Mutational trials of a minibinder against a MerR family transcriptional regulator

The target was a MerR family transcriptional regulator from Actinomycetes, possibly a single domain of it.

Target sequence: MTIGQVAAQFGLPAHVLRHWESVGLLSPARAVADRRRYRHEDLVRVATIVALKRAGMSLPDIGAFLDTLHTPARKEVLRRNREEVTAKLAALQAALELIEAGLKCRHEDIATCPTYQARIEELVAST

Starting binder sequence: GPVSFSDLLSLTKEVVNAIGEGEDKKASALLGIAVAWLETYMTKSEKEAGLNYAKREFDKVEKKYKLSDEGKALQKDMLASFRWYIEN

All structures and binding outcomes below were computational predictions, and none was measured.

Trial 1. S28->K/D77->E replaced binder S28, which hydrogen-bonded to target H15 and R18, and binder D77, which lay against target P13, A14 and H15 and hydrogen-bonded to the latter two. With these mutations, predicted affinity fell sharply. No reliable bound arrangement emerged. Lysine may have repelled target R18, and the longer glutamate may have overshot its partners.

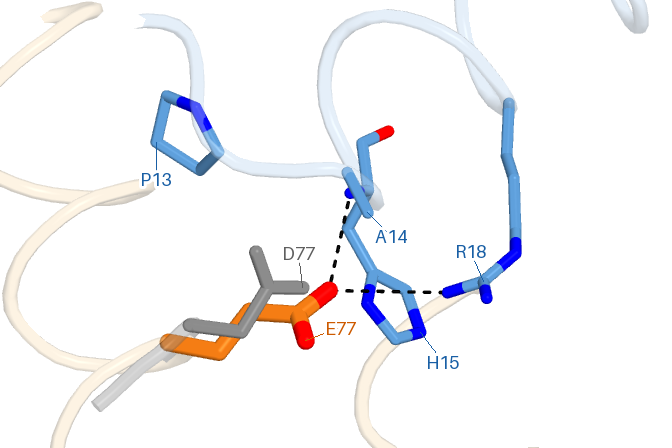
Binder D77->E beside target P13, A14, H15 and R18, with the old side chain gray, the new one orange and target residues blue. Throughout, dashed lines are the polar contacts of just the one model drawn; a bond that most other predictions lack is treated as absent in the text.

Trial 2. E39->S/D77->Y altered D77 together with binder E39, which hydrogen-bonded to target H19 and rested against target L59. This binder was predicted to greatly underperform the baseline, still the starting design. Its placement was uncertain, plausibly because tyrosine could not reproduce aspartate's bonds to the backbone of target A14 and H15, or because serine lacked reach.

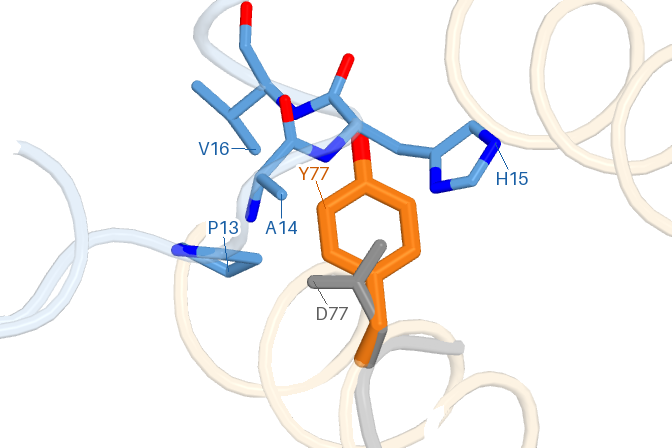
Binder D77->Y, overlaid on the baseline pose, with target P13 to V16.

Trial 3. G32->T/D77->W enlarged binder G32, which only grazed target H15, and again removed the hydrogen-bonding D77. Against the baseline, the pair was expected to lose heavily on binding. No dependable complex was obtained. A bulky indole probably suited the aspartate's compact polar site poorly, although threonine may have contributed.

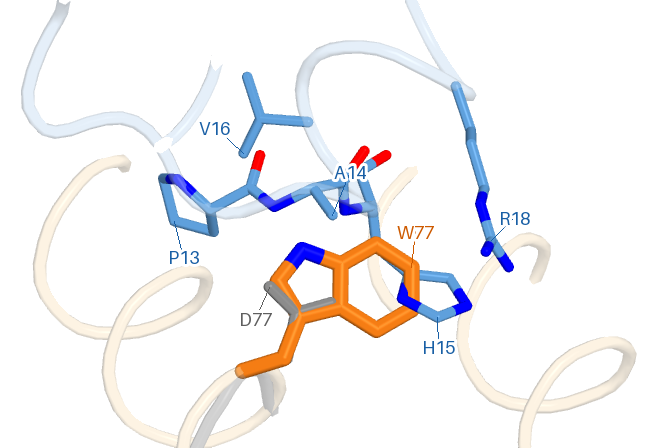
Binder D77->W, overlaid on the baseline pose, with target P13 to V16 and R18.

Trial 4. V35->L/E39->L/Y85->Q changed E39 and two other binder residues: V35, which lay against target H15, V16 and H19, and Y85, which touched target V16 and hydrogen-bonded to target W20. Modelled affinity dropped steeply. The interface was unresolved, so crowding at position 35 could not be distinguished from lost polar contacts.

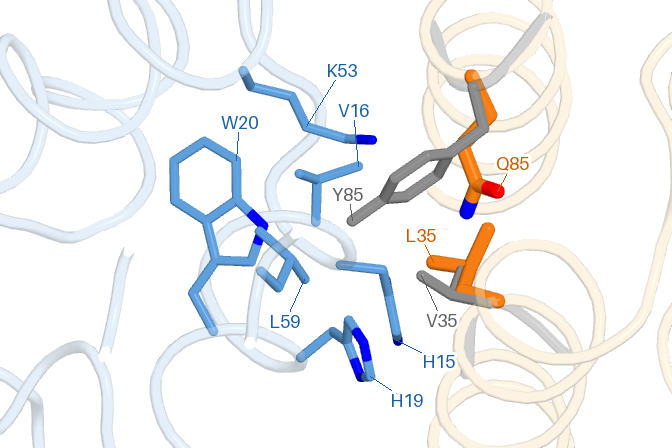
Binder V35->L/Y85->Q, overlaid on the baseline pose, with target H15, V16, H19 and W20.

Trial 5. G32->P/E39->M replaced the binder glycine near target H15 and the glutamate bonded to target H19. The resulting binder fell far short of the baseline in predicted binding. It had no well-defined position on the target. Proline may have distorted binder helix 2, while methionine offered glutamate's length without its carboxylate.

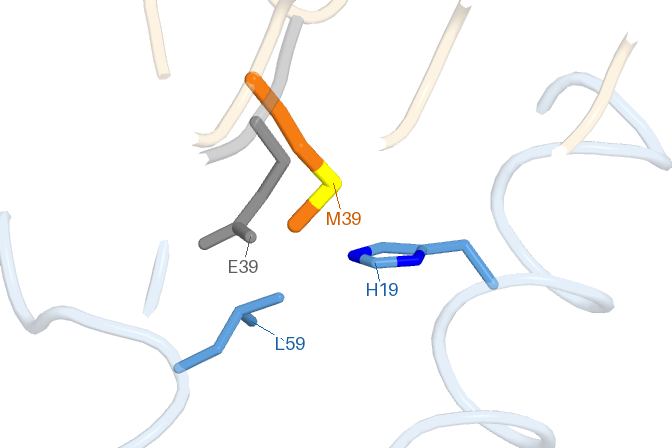
Binder E39->M, overlaid on the baseline pose, with target H19 and L59.

Trial 6. D77->V/W84->L removed the binder aspartate bonded to target A14 and H15, along with binder W84, whose ring contacted target L12, P13, V16, W20 and K53. Against the baseline, a large loss of binding was predicted. New contacts could not be assigned, but valine lacked side-chain hydrogen bonding and leucine probably covered less surface than tryptophan.

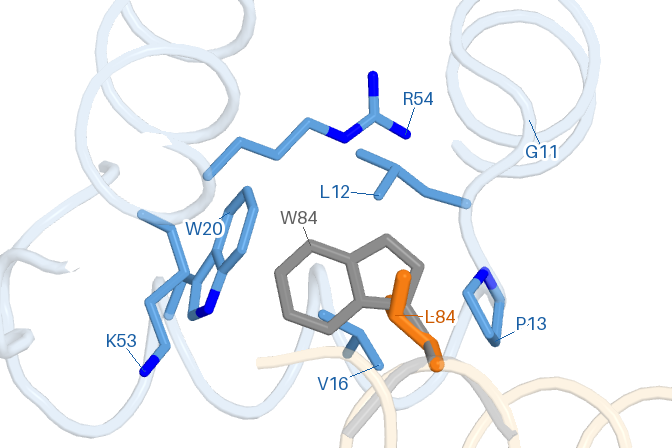
Binder W84->L, overlaid on the baseline pose, with target L12, P13, V16, W20 and K53.

Trial 7. E39->L/L74->Y/W84->L changed binder L74, which brushed target H15, as well as E39 beside target H19 and the broadly contacting W84. Computed affinity declined severely. No trustworthy pose remained. Loss of the indole was again a plausible cause, though neither trial isolated it.

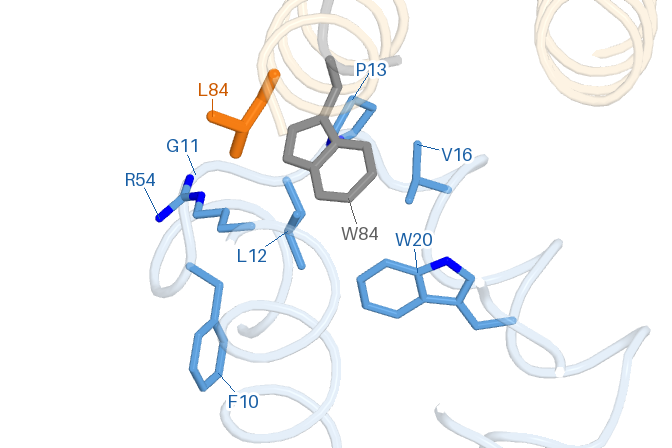
Binder W84->L, overlaid on the baseline pose, with target L12, P13, V16, W20 and R54.

Trial 8. S28->T/E39->I/W84->Y replaced the binder's hydrogen-bond partners for target R18 and H19, and its tryptophan against target V16 and W20. This variant was predicted to bind far more weakly than the baseline. Its docking was indeterminate. The smaller ring may have packed less fully, and two added beta-branched residues may have destabilized binder helix 2.

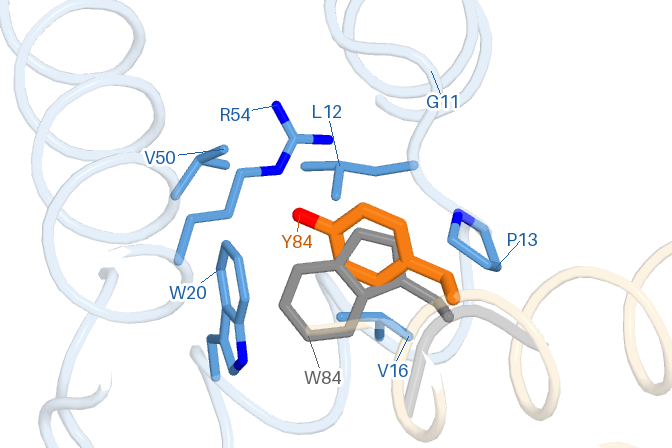
Binder W84->Y, overlaid on the baseline pose, with target L12, P13, V16, W20 and V50.

Trial 9. S28->G/V35->I removed the binder serine bonded to target H15 and R18 and enlarged the valine against target H15, V16 and H19. Against the baseline, the pair was expected to lose on binding, though less severely than earlier variants. The contacts were uncertain. Glycine may have loosened the helix, or isoleucine may have crowded a snug site.

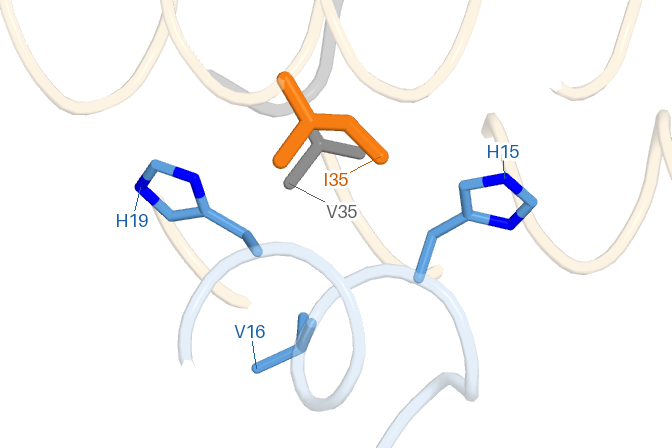
Binder V35->I with target H15, V16 and H19.

Trial 10. L31->I/L74->W/W84->R altered binder L31, which rested on target H15, L74 at the fringe of that histidine, and W84 on the target's largely nonpolar patch. Predicted affinity fell substantially. The binder could not be placed reliably. Arginine probably matched poorly with a hydrophobic surface bordered by target K53 and R54, although the other mutations could have shared responsibility.

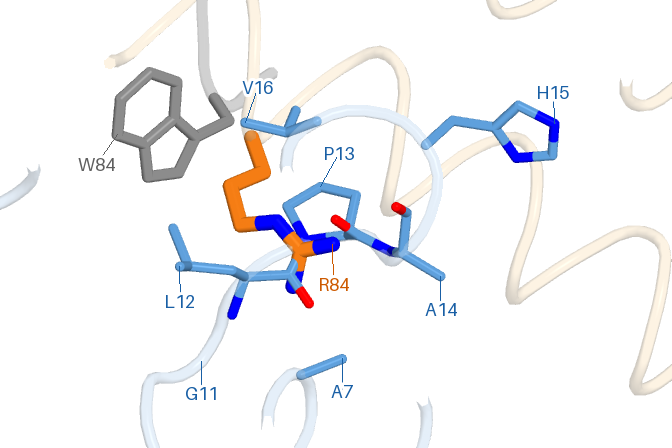
Binder W84->R, overlaid on the baseline pose, with target G11 to V16.

Trial 11. D7->E/Y85->L changed binder D7, which had no persistent target contact, and Y85, which met target V16 and W20. This binder was predicted to outbind the baseline and replaced it. Neither new residue contacted the target consistently, but binder E39 gained a salt bridge to target K53. Removing the tyrosine ring may have let those charges approach, although the mutations were not tested separately.

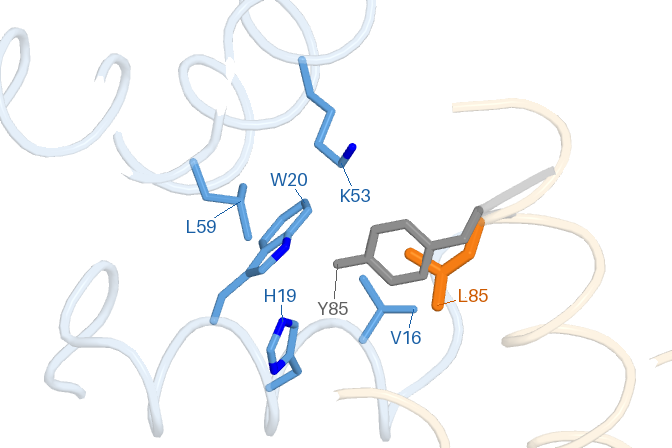
Binder Y85->L with target V16, H19, W20, K53 and L59.

Trial 12. G1->S/S28->D/L30->K changed binder G1 and L30, neither in steady contact with the target, and S28, bonded to target H15 and R18. Against the baseline, the set was expected to win on binding, and all three mutations were carried forward. D28 kept the hydrogen bonds to target H15 and formed a salt bridge with target R18. That charge pairing was the likeliest explanation, since binder S1 and K30 made no lasting contact.

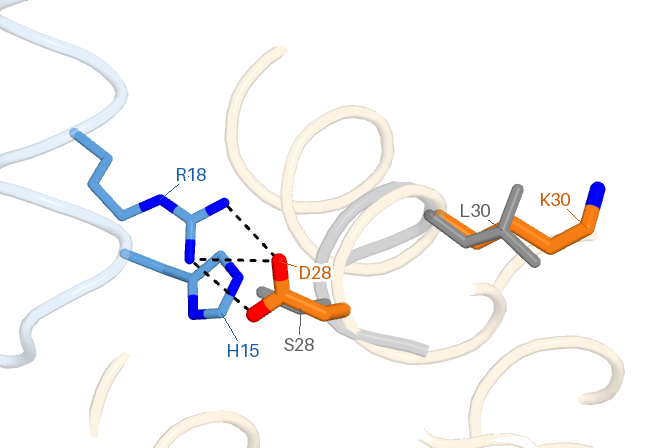
Binder S28->D/L30->K with target H15 and R18.

Trial 13. G32->S/A80->L/S81->V enlarged binder G32, near target H15, and A80 and S81, both against target P13. Modelled affinity was roughly preserved, and the baseline was retained. S32 hydrogen-bonded to target R18, while L80 and V81 still met target P13. However, backbone-mediated hydrogen bonds from binder D28 to target H15, and from binder D77 to target A14 and H15, disappeared, perhaps cancelling any gain.

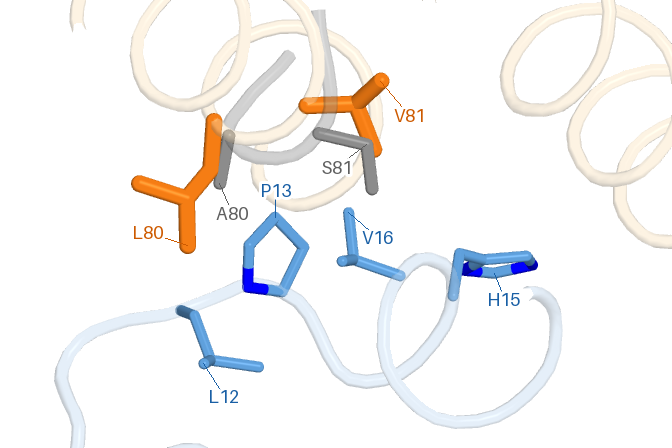
Binder A80->L/S81->V with target L12, P13, H15 and V16.

Trial 14. A36->P/N88->E replaced binder A36, which skimmed target H19, and N88, which hydrogen-bonded to target R54 and, through its backbone, target K53. The variant was predicted to underperform the baseline by a wide margin. Binder P36 packed against target H19 and binder E39 hydrogen-bonded to it, but E88 scarcely reached target K53 and R54 despite its complementary charge. Lost terminal bonds and proline strain in helix 2 were both plausible causes.

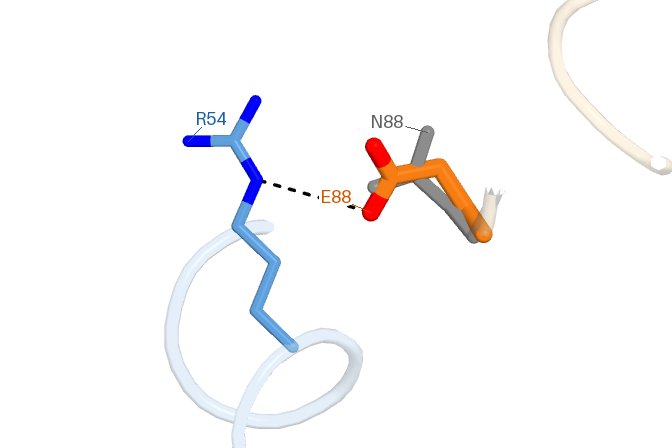
Binder N88->E with target R54.

Trial 15. L31->F/E39->D changed binder L31, against target H15, and E39, which touched target H19 and L59 and paired with target K53. Against the baseline, weaker binding was predicted. F31 still met target H15. D39 kept the salt bridge and hydrogen-bonded to target H19 and W20 but lost target L59, while binder W84 reached target V50. These contacts did not readily explain the loss.

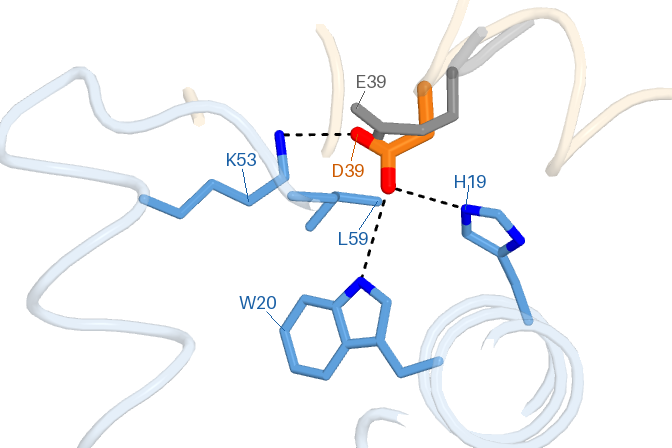
Binder E39->D with target H19, W20, K53 and L59.

Trial 16. G32->M/L74->E replaced two binder residues in marginal contact with target H15. Computed affinity dropped sharply. No credible interface was recovered. Placing a charge at a formerly hydrophobic position may have disturbed the binder's own packing, but methionine's part remained unknown.

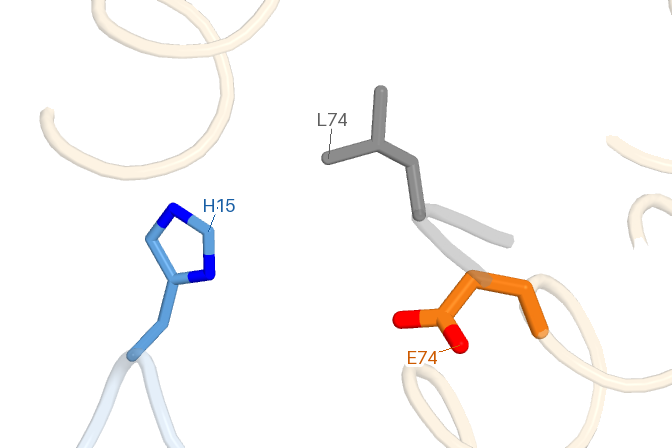
Binder L74->E, overlaid on the baseline pose, with target H15.

Trial 17. D28->L/A36->I removed the binder aspartate that engaged target H15 and R18 and enlarged the alanine bordering target H19. This binder trailed far behind the baseline in predicted binding. Its orientation was unresolved. Leucine could not form the salt bridge, which probably mattered, and isoleucine may have added crowding.

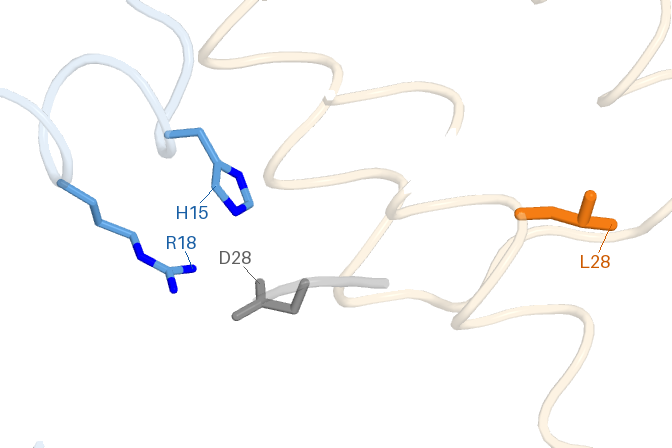
Binder D28->L, overlaid on the baseline pose, with target H15 and R18.

Trial 18. G32->L/A34->L changed binder G32, which hardly reached target H15, and A34, which had no stable target contact. Against the baseline, the pair was expected to win on binding and was adopted. L32 nestled against target H15, R18 and H19, binder W84 gained contact with target V50, and L34 stayed off the interface. L32 probably filled vacant space, though either leucine might also have stabilized the binder.

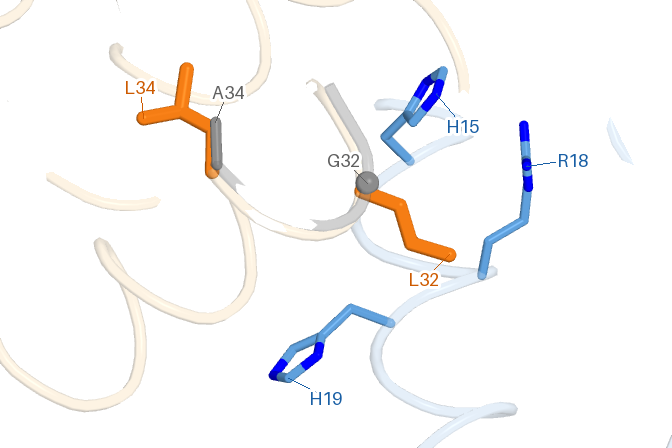
Binder G32->L/A34->L with target H15, R18 and H19.

Trial 19. E39->P/D77->E replaced the binder glutamate paired with target K53 and the aspartate bonded to target A14 and H15. Predicted affinity fell steeply, and the baseline stood. No reliable complex emerged. Proline removed a charge and may have bent helix 2, while the extra methylene at position 77 may have misplaced its carboxylate.

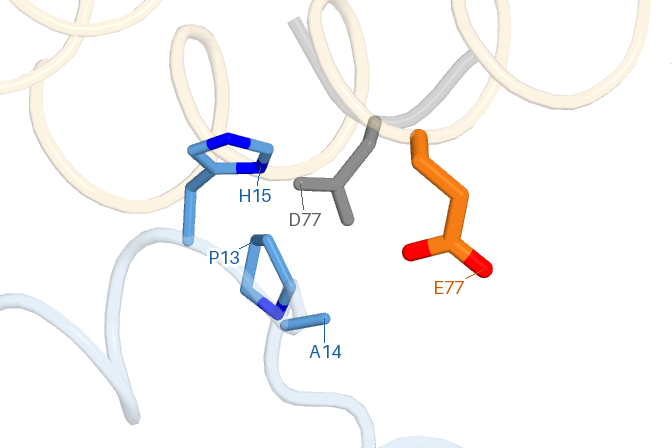
Binder D77->E, overlaid on the baseline pose, with target P13, A14 and H15.

The best design came from trial 18, carried G1->S/D7->E/S28->D/L30->K/G32->L/A34->L/Y85->L, and was predicted to bind far better than the starting design, with a confidently modelled interface.

Final binder sequence: SPVSFSELLSLTKEVVNAIGEGEDKKADAKLLILVAWLETYMTKSEKEAGLNYAKREFDKVEKKYKLSDEGKALQKDMLASFRWLIEN

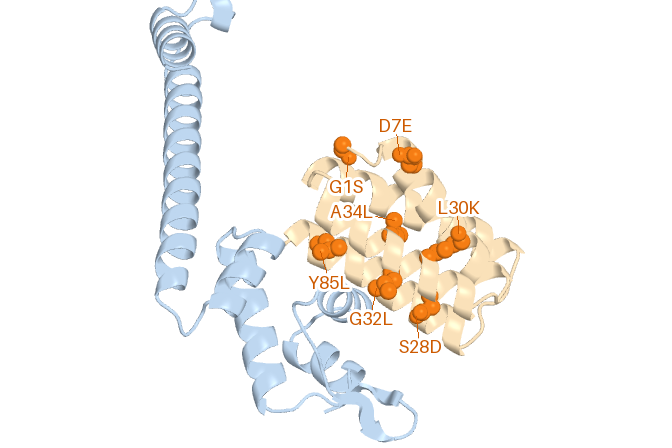
The final complex, with the target pale blue, the binder pale orange and side chains that differ from the start as orange spheres.

Overall, the predictions favored hydrophobic packing flanked by acidic side chains. On binder helix 2, this meant aspartate at 28 for target H15 and R18, glutamate at 39 for target K53, and the aliphatic L31, L32 and V35 between them, covering the target surface around H15 and H19. On binder helix 4, they favored aspartate at 77 for the backbone of target A14 and H15, and tryptophan at 84 across target L12, P13, V16, W20, V50 and K53. Small residues at binder positions 80 and 81 sufficed against target P13, binder L85 touched target V16 in the final model, and the terminal N88 supplied hydrogen bonds to target K53 and R54.

The predictions disfavored every variant that replaced binder V35, E39, L74, D77 or W84, put proline in helix 2, or placed lysine or leucine at position 28. Because mutations were always combined, these preferences were inferences from the contacts and from recurring outcomes.